The target is bacterial lactoylglutathione lyase.

Target sequence: MLYGDEWSDLLPKYLHTMIRVTDIDRTVAFFRLLGLEEQRRFDNAQGRFTLVFLAAPGDEDAQVELTYNWPAEDGSPAEVYGGGRNFGHLAYRVENIYETCQRLMDAGVTINRPPRDGHMAFVRTPDNISIELLQDGHLEPAEPWASMPNVGAW

Starting binder: SNLSPEEREQVEQEFERQALEAQKAYYRRVEEAKQELAQSGLEGEEAALDEHFARVRQLRDEYFAEFRRLLAEYKALLA

In silico complex, binder last:
Amino acid sequence: MLYGDEWSDLLPKYLHTMIRVTDIDRTVAFFRLLGLEEQRRFDNAQGRFTLVFLAAPGDEDAQVELTYNWPAEDGSPAEVYGGGRNFGHLAYRVENIYETCQRLMDAGVTINRPPRDGHMAFVRTPDNISIELLQDGHLEPAEPWASMPNVGAW
Amino acid sequence: SNLSPEEREQVEQEFERQALEAQKAYYRRVEEAKQELAQSGLEGEEAALDEHFARVRQLRDEYFAEFRRLLAEYKALLA
């Protein structure tokens, strides 16, 4: 009984990608520069964590879950998170990549791979999650972006 | 321009070096500004945040101005 249309009713649905964060407000502020908004938030005092879910308006099925683990009560050092070779990156299509990168720089974000050709750039979240930005449509190369060097890894 | 291929390569390499150094200086100064705000303990204060981001924009403006000067010099040497 799972042929054709009935099979499609059983397909999985994507829900979210989770990333760990050391600072909720800073990471929410980062994603707001990309146009995402907080959708919901949950504190769990027993488990000692907070979850925050972000999505762009009109694209609420594509969520990012931020997980903040509260500091240990025994005085252990707070967690830190490296970039690593995996995970890879999240990718977002943006209306104007030059304007987006300008907003990011104004907020102190490093542009790891500038949009030299007007099509693509890479940045990182405060906890080093790689973010690919892709231009919707076509923009001509423009200075200072067109000659801007790469910085670091992405 | 009457530059040899070797001379053109040297001019390009010097521009790339200068552009990279300007960029490193910019991001170092931005990081220093972030550390100063964090050490102040005033991250929750609207006035301190406004001053901080005004400083970050000033640093970006100075970097873009320097980058444009470097690029113009480079293009003039190749003309």

All structures and effects on binding described here come from computational prediction, not from measurement at the bench.

The p.Val56Ser variant, set against the starting design, is predicted to bind far better. Val56, on the binder's second helix, only grazes target Met105, Asp106 and Gly108, and the serine just brushes Asp106. The gain appears a helical turn away, where binder Arg60 now packs against target Gln102 and Met105. Removing a branched side chain may give the arginine room to settle. This variant becomes the working design.

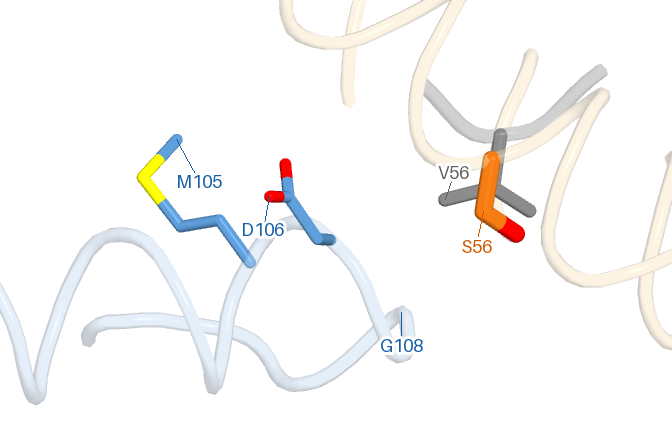
The p.Val56Ser site, with the old side chain in gray, the new one in orange, and target Met105, Asp106 and Gly108 in blue. Throughout, dashed lines are the polar contacts of just the one model drawn; the text goes by what most predictions agree on, which may be fewer bonds.

If you make p.Tyr63Arg in this binder, predicted binding drops sharply. Tyr63, also on helix 2, lies against target Met105, and with arginine there the binder cannot be placed reliably. Aromatic rings pair well with methionine's polarizable sulfur, and a flexible, charged side chain is probably a poor substitute. Tyr63 stays.

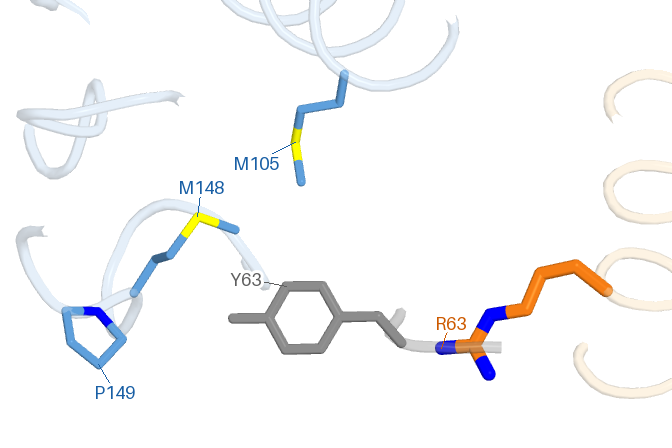
The p.Tyr63Arg variant laid onto the earlier design's pose, beside target Met105, Met148 and Pro149.

One would expect p.Phe53Trp + p.Phe64Leu to bind much more weakly than the working design. On helix 2, Phe53 rests on target Ala107, while Phe64 covers a hydrophobic patch formed by target Met105, Pro144 and Trp145. The variant has no trustworthy bound arrangement. Tryptophan could be too bulky, or leucine too short, but the effects cannot be separated, and neither mutation is kept.

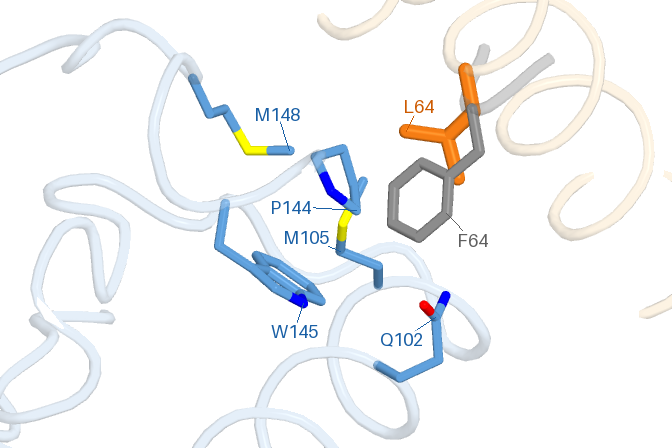
The p.Phe64Leu mutation among target Gln102, Met105, Pro144, Trp145 and Met148.

The p.Arg60His variant is compared with the working design, and its modelled binding is judged far worse. Binder Arg60 does two jobs, packing along target Gln102 and Met105 and forming a salt bridge with Asp106. Histidine is shorter and mostly neutral, so it is unlikely to do both, although the model is too uncertain to show where it sits. The arginine is retained.

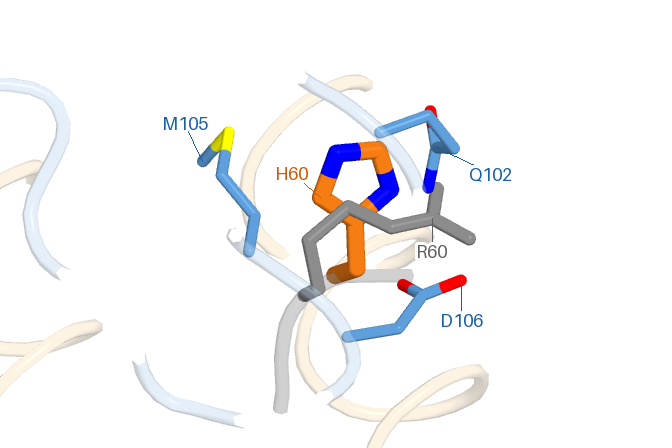
The p.Arg60His mutation with target Gln102, Met105 and Asp106.

Introduce p.Phe64Met, and computed binding falls steeply. Methionine is still hydrophobic, but it replaces the flat ring against target Met105, Pro144 and Trp145 with a flexible chain, and no dependable complex emerges. The binder as it stands seems to rely on that ring to seat itself, so Phe64 remains.

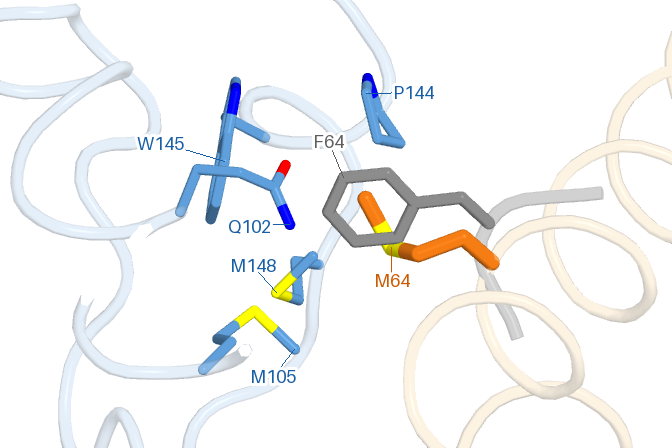
The p.Phe64Met mutation near target Gln102, Met105, Pro144, Trp145 and Met148.

The p.Asp61Asn + p.Phe67His variant is expected to bind more tightly than the working design. Both positions are on helix 2, and residue 61 makes no consistent target contact in either form. Phe67 packs against target Pro144, Ser147 and Met148. Histidine gives up Met148 but keeps the others and hydrogen-bonds to Ser147, while binder Arg68 gains a hydrogen bond to the backbone of target Glu143. A polar ring plausibly suits this partly polar surface, though a contribution from removing the charge at 61 cannot be excluded. Both mutations enter the working design.

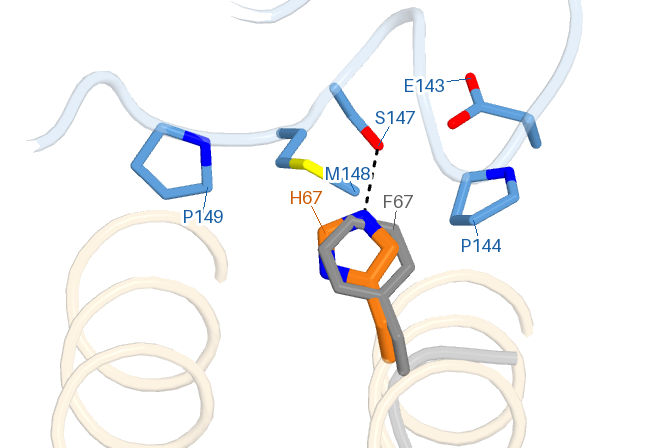
The p.Phe67His mutation alongside target Glu143, Pro144, Ser147, Met148 and Pro149.

Assessed against this updated design, p.Leu20Trp is judged about equivalent in predicted binding. Leu20, on helix 1, only skims target Pro149, and the much larger tryptophan does no more. Elsewhere, binder Phe64 picks up target Met148 and binder Lys34 stops packing on target Gly108. Extra bulk at this fringe apparently finds little to hold, and the mutation is not adopted.

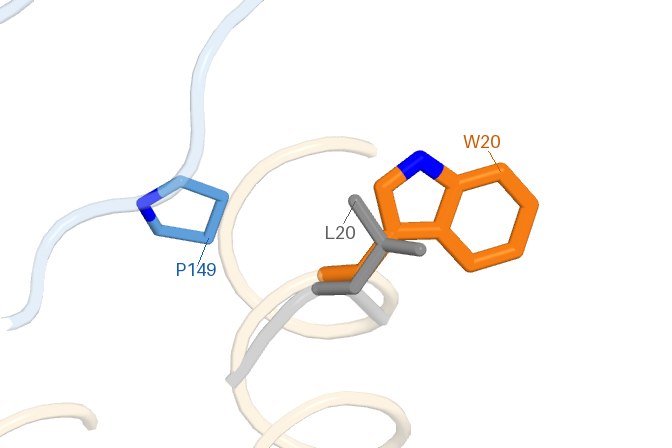
The p.Leu20Trp mutation next to target Pro149.

If you make p.Arg60His now, with Asn61 and His67 present, predicted binding again drops heavily. This time the complex can be interpreted. Histidine still packs against target Gln102 and Met105, but the salt bridge to Asp106 becomes a hydrogen bond. Binder Arg68 also loses its bond to target Glu143, while binder Phe64 gains target Met148. Since the local packing survives, arginine's charge and reach are probably what is missed. Arg60 stays.

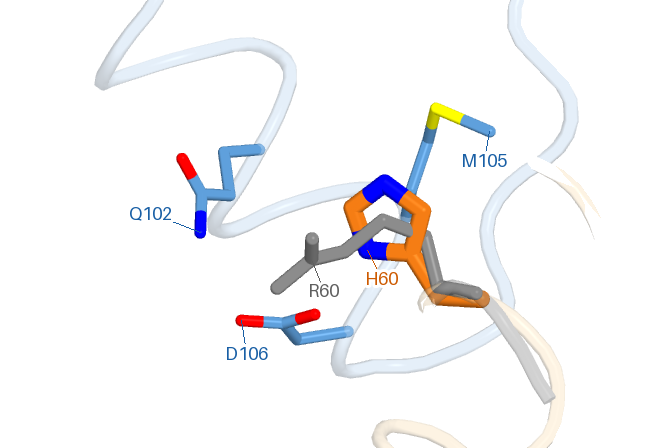
Target Gln102, Met105 and Asp106 around the p.Arg60His mutation.

One would expect p.Phe64Ile to hold the target much more weakly than the working design does. Isoleucine keeps target Pro144 but loses Met105 and Trp145, suggesting that a short, beta-branched side chain cannot span the patch. The bond from binder Arg68 to target Glu143 goes too. Binder Ser56 gains a hydrogen bond to the backbone of target Asp106, and binder Arg60 packs against that aspartate, evidently without compensating. The variant is set aside.

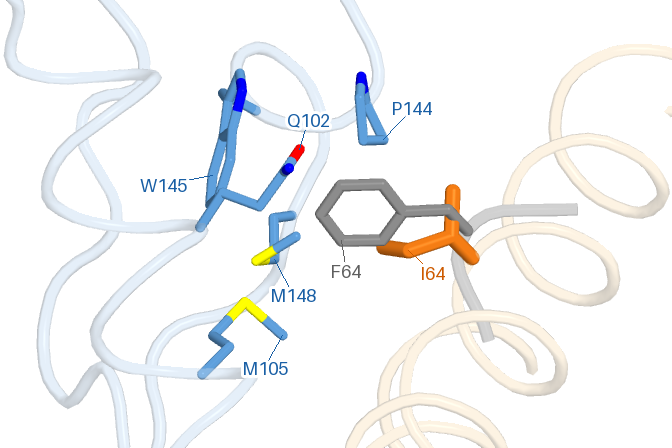
The p.Phe64Ile mutation facing target Gln102, Met105, Pro144, Trp145 and Met148.

The p.Tyr26Arg + p.Tyr27Met variant is weighed against the working design, and its computed binding is far worse. These neighbors on helix 1 have different partners. Tyr26 lies on target Met105, whereas Tyr27 packs against target Thr110 and Val151 and hydrogen-bonds to the backbone of Ile111. Without the two rings, the binder finds no convincing placement. This variant alone cannot say which loss matters, and both tyrosines are kept.

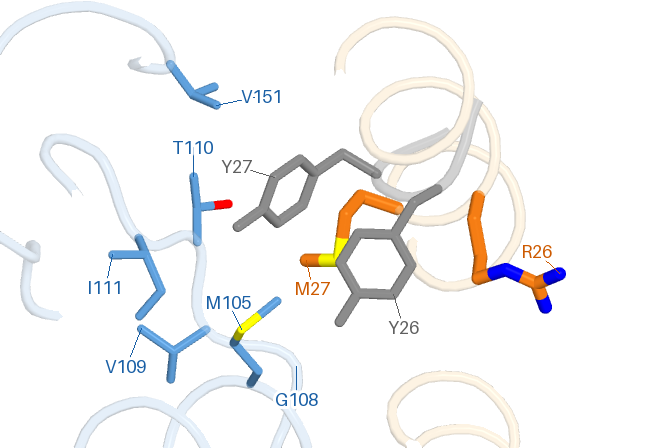
The p.Tyr26Arg + p.Tyr27Met variant superposed on the earlier design's pose, with target Met105, Thr110, Ile111 and Val151 among the residues drawn.

Trim the binder's side chain with p.Tyr26Ala, and modelled binding goes down a long way. A methyl group can hardly replace the ring's surface against target Met105, and the bound position becomes uncertain. Alanine favors helices and adds neither charge nor bulk, so lost packing is the simplest reading. The working design is unchanged.

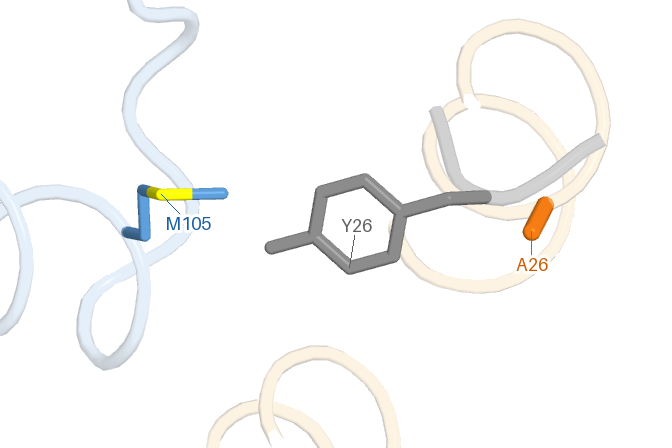
The p.Tyr26Ala variant placed on the earlier design's pose, beside target Met105.

In the present background, p.Phe64Met is expected to bind about as tightly as the working design. Methionine retains target Met105, Pro144 and Trp145, presumably because it reaches further than isoleucine. Binder Arg68 trades its bond to target Glu143 for packing on Pro144. The same mutation fared very badly before p.Asp61Asn + p.Phe67His, so that pair may steady the interface enough to tolerate a flexible side chain. With no clear gain, Phe64 stays.

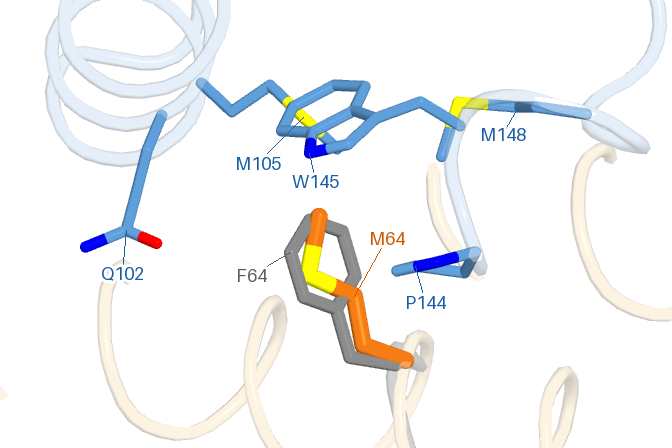
Target Gln102, Met105, Pro144, Trp145 and Met148 around the p.Phe64Met mutation.

The p.Tyr26Lys variant, compared with the working design, is predicted to be a far poorer binder. Lysine offers target Met105 more hydrocarbon than alanine does, yet the model still settles on no reliable complex. A slender chain ending in a charge apparently cannot stand in for a broad aromatic face, and the mutation is dropped.

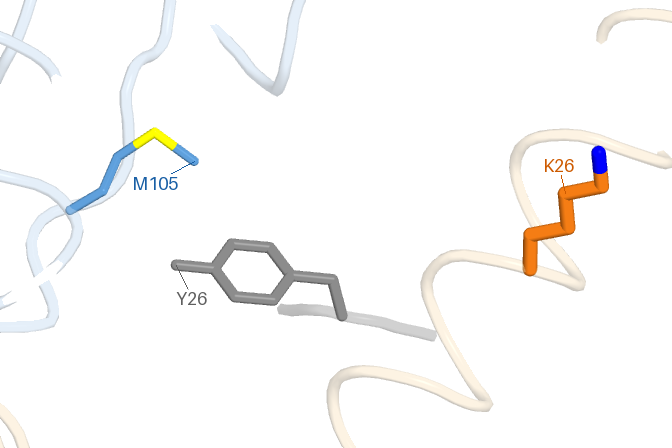
The p.Tyr26Lys variant overlaid on the earlier design's pose, with target Met105.

If you make p.Tyr26Trp, predicted binding goes down, though less severely than with alanine or lysine. Tryptophan preserves the packing on target Met105, consistent with a preference for a ring. However, binder Gln23 loses its packing and backbone hydrogen bond with target Pro149, and binder Tyr27 comes off target Thr110. The larger indole may nudge helix 1 out of position. Tyr26 is retained.

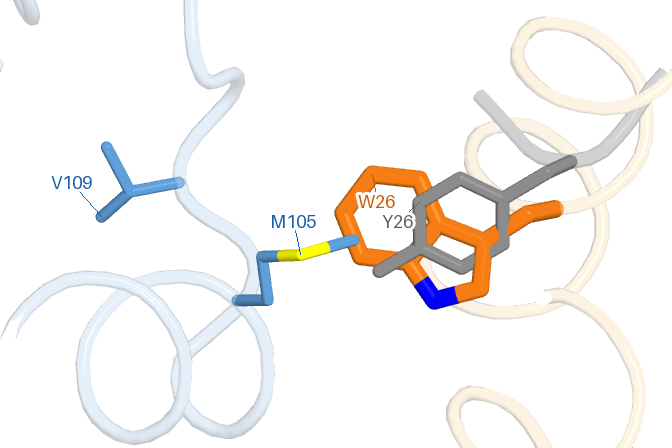
The p.Tyr26Trp mutation near target Met105 and Val109.

One would expect p.Tyr27Met on its own to bind roughly as well as the working design. Methionine keeps target Val151 but gives up Thr110 and the hydrogen bond to Ile111, while binder Phe64 gains target Met148. Those tyrosine contacts therefore look dispensable, which points to p.Tyr26Arg as the main liability in the earlier pair. The mutation brings no advantage and is not carried forward.

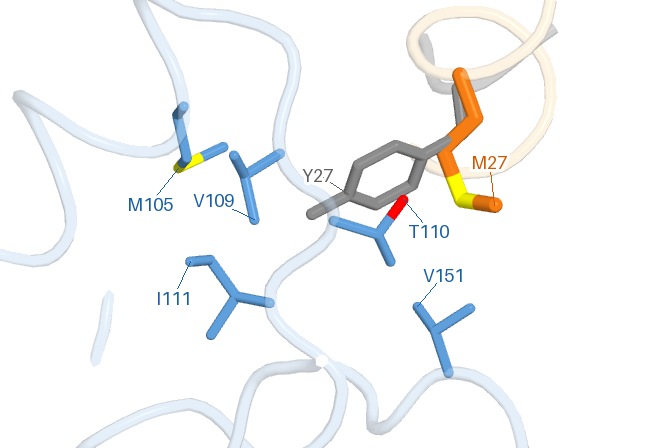
The p.Tyr27Met mutation with target Met105, Val109, Thr110, Ile111 and Val151.

Set beside the working design, p.Gln23Asp + p.Tyr26Gln is judged far worse in modelled binding. Binder Gln23 packs against target Pro149 and Val151 and donates a hydrogen bond to the proline's backbone, which a charged aspartate cannot do. Glutamine at binder position 26 removes the ring from target Met105. The resulting complex is unresolved, and although the loss fits the other Tyr26 variants, either mutation could contribute. Neither is kept.

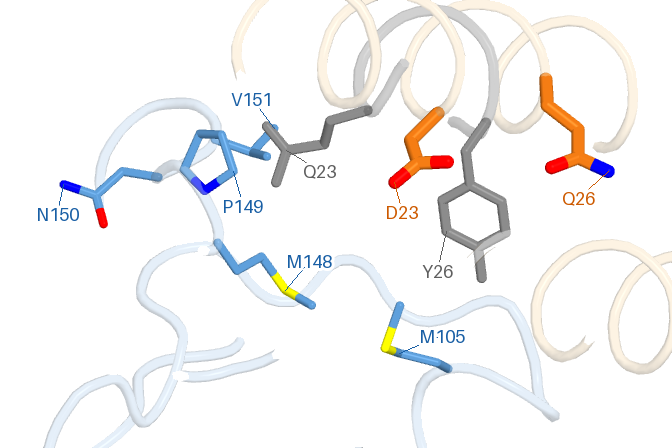
The p.Gln23Asp + p.Tyr26Gln variant laid over the earlier design's pose, with target Met105, Met148, Pro149, Asn150 and Val151.

Make p.Lys34Glu + p.Arg57Gly, and computed binding stays about where it is. Lys34, on helix 1, packs against target Gly108 and hydrogen-bonds to its backbone, while Arg57, on helix 2, leans on target Asp106. Their replacements make only glancing contact, and binder Phe53 leaves target Ala107. New packing may offset this, as binder Ser56 and Arg60 meet target Asp106 and binder Phe64 meets target Met148. The pair is not adopted.

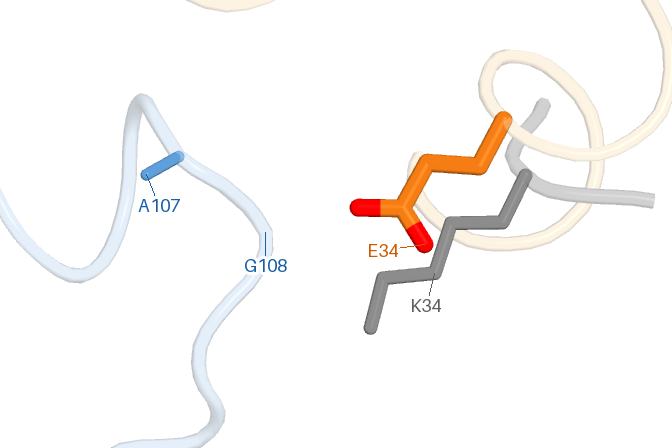
The p.Lys34Glu mutation beside target Ala107 and Gly108.

The best design overall carries p.Val56Ser + p.Asp61Asn + p.Phe67His. It is predicted to bind far better than the start, with a confidently modelled interface.

Final binder: SNLSPEEREQVEQEFERQALEAQKAYYRRVEEAKQELAQSGLEGEEAALDEHFARSRQLRNEYFAEHRRLLAEYKALLA

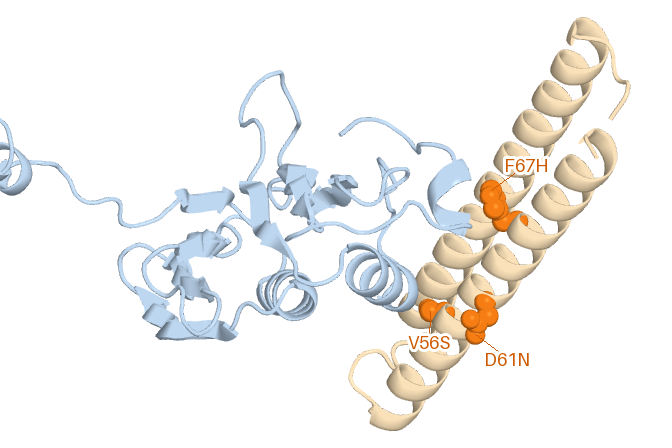
The whole final complex, with the target in pale blue, the binder in pale orange and the side chains that differ from the start as orange spheres.

The predictions favor a binder that surrounds target Met105 with broad hydrophobic side chains and pairs a positive charge with neighboring Asp106. Binder positions 26, 60, 63 and 64 appear to carry this interface. Tyrosine is preferred at 26, where tryptophan seems too large, and it does far better than arginine at 63. Position 60 wants arginine for both packing and the salt bridge. Position 64 needs to span target Met105, Pro144 and Trp145. Phenylalanine is the dependable choice there, with methionine tolerated only once binder Asn61 and His67 are present.

Around this core, the predictions favor a small serine at binder position 56, and Asn61 together with a His67 that can hydrogen-bond to target Ser147. Binder positions 20 and 27, and 34 and 57 as a pair, accept the replacements tried without benefit. The things to avoid are small or charged residues in place of the rings on target Met105, a short branched side chain at 64, and trading the salt bridge at 60 for a neutral hydrogen bond.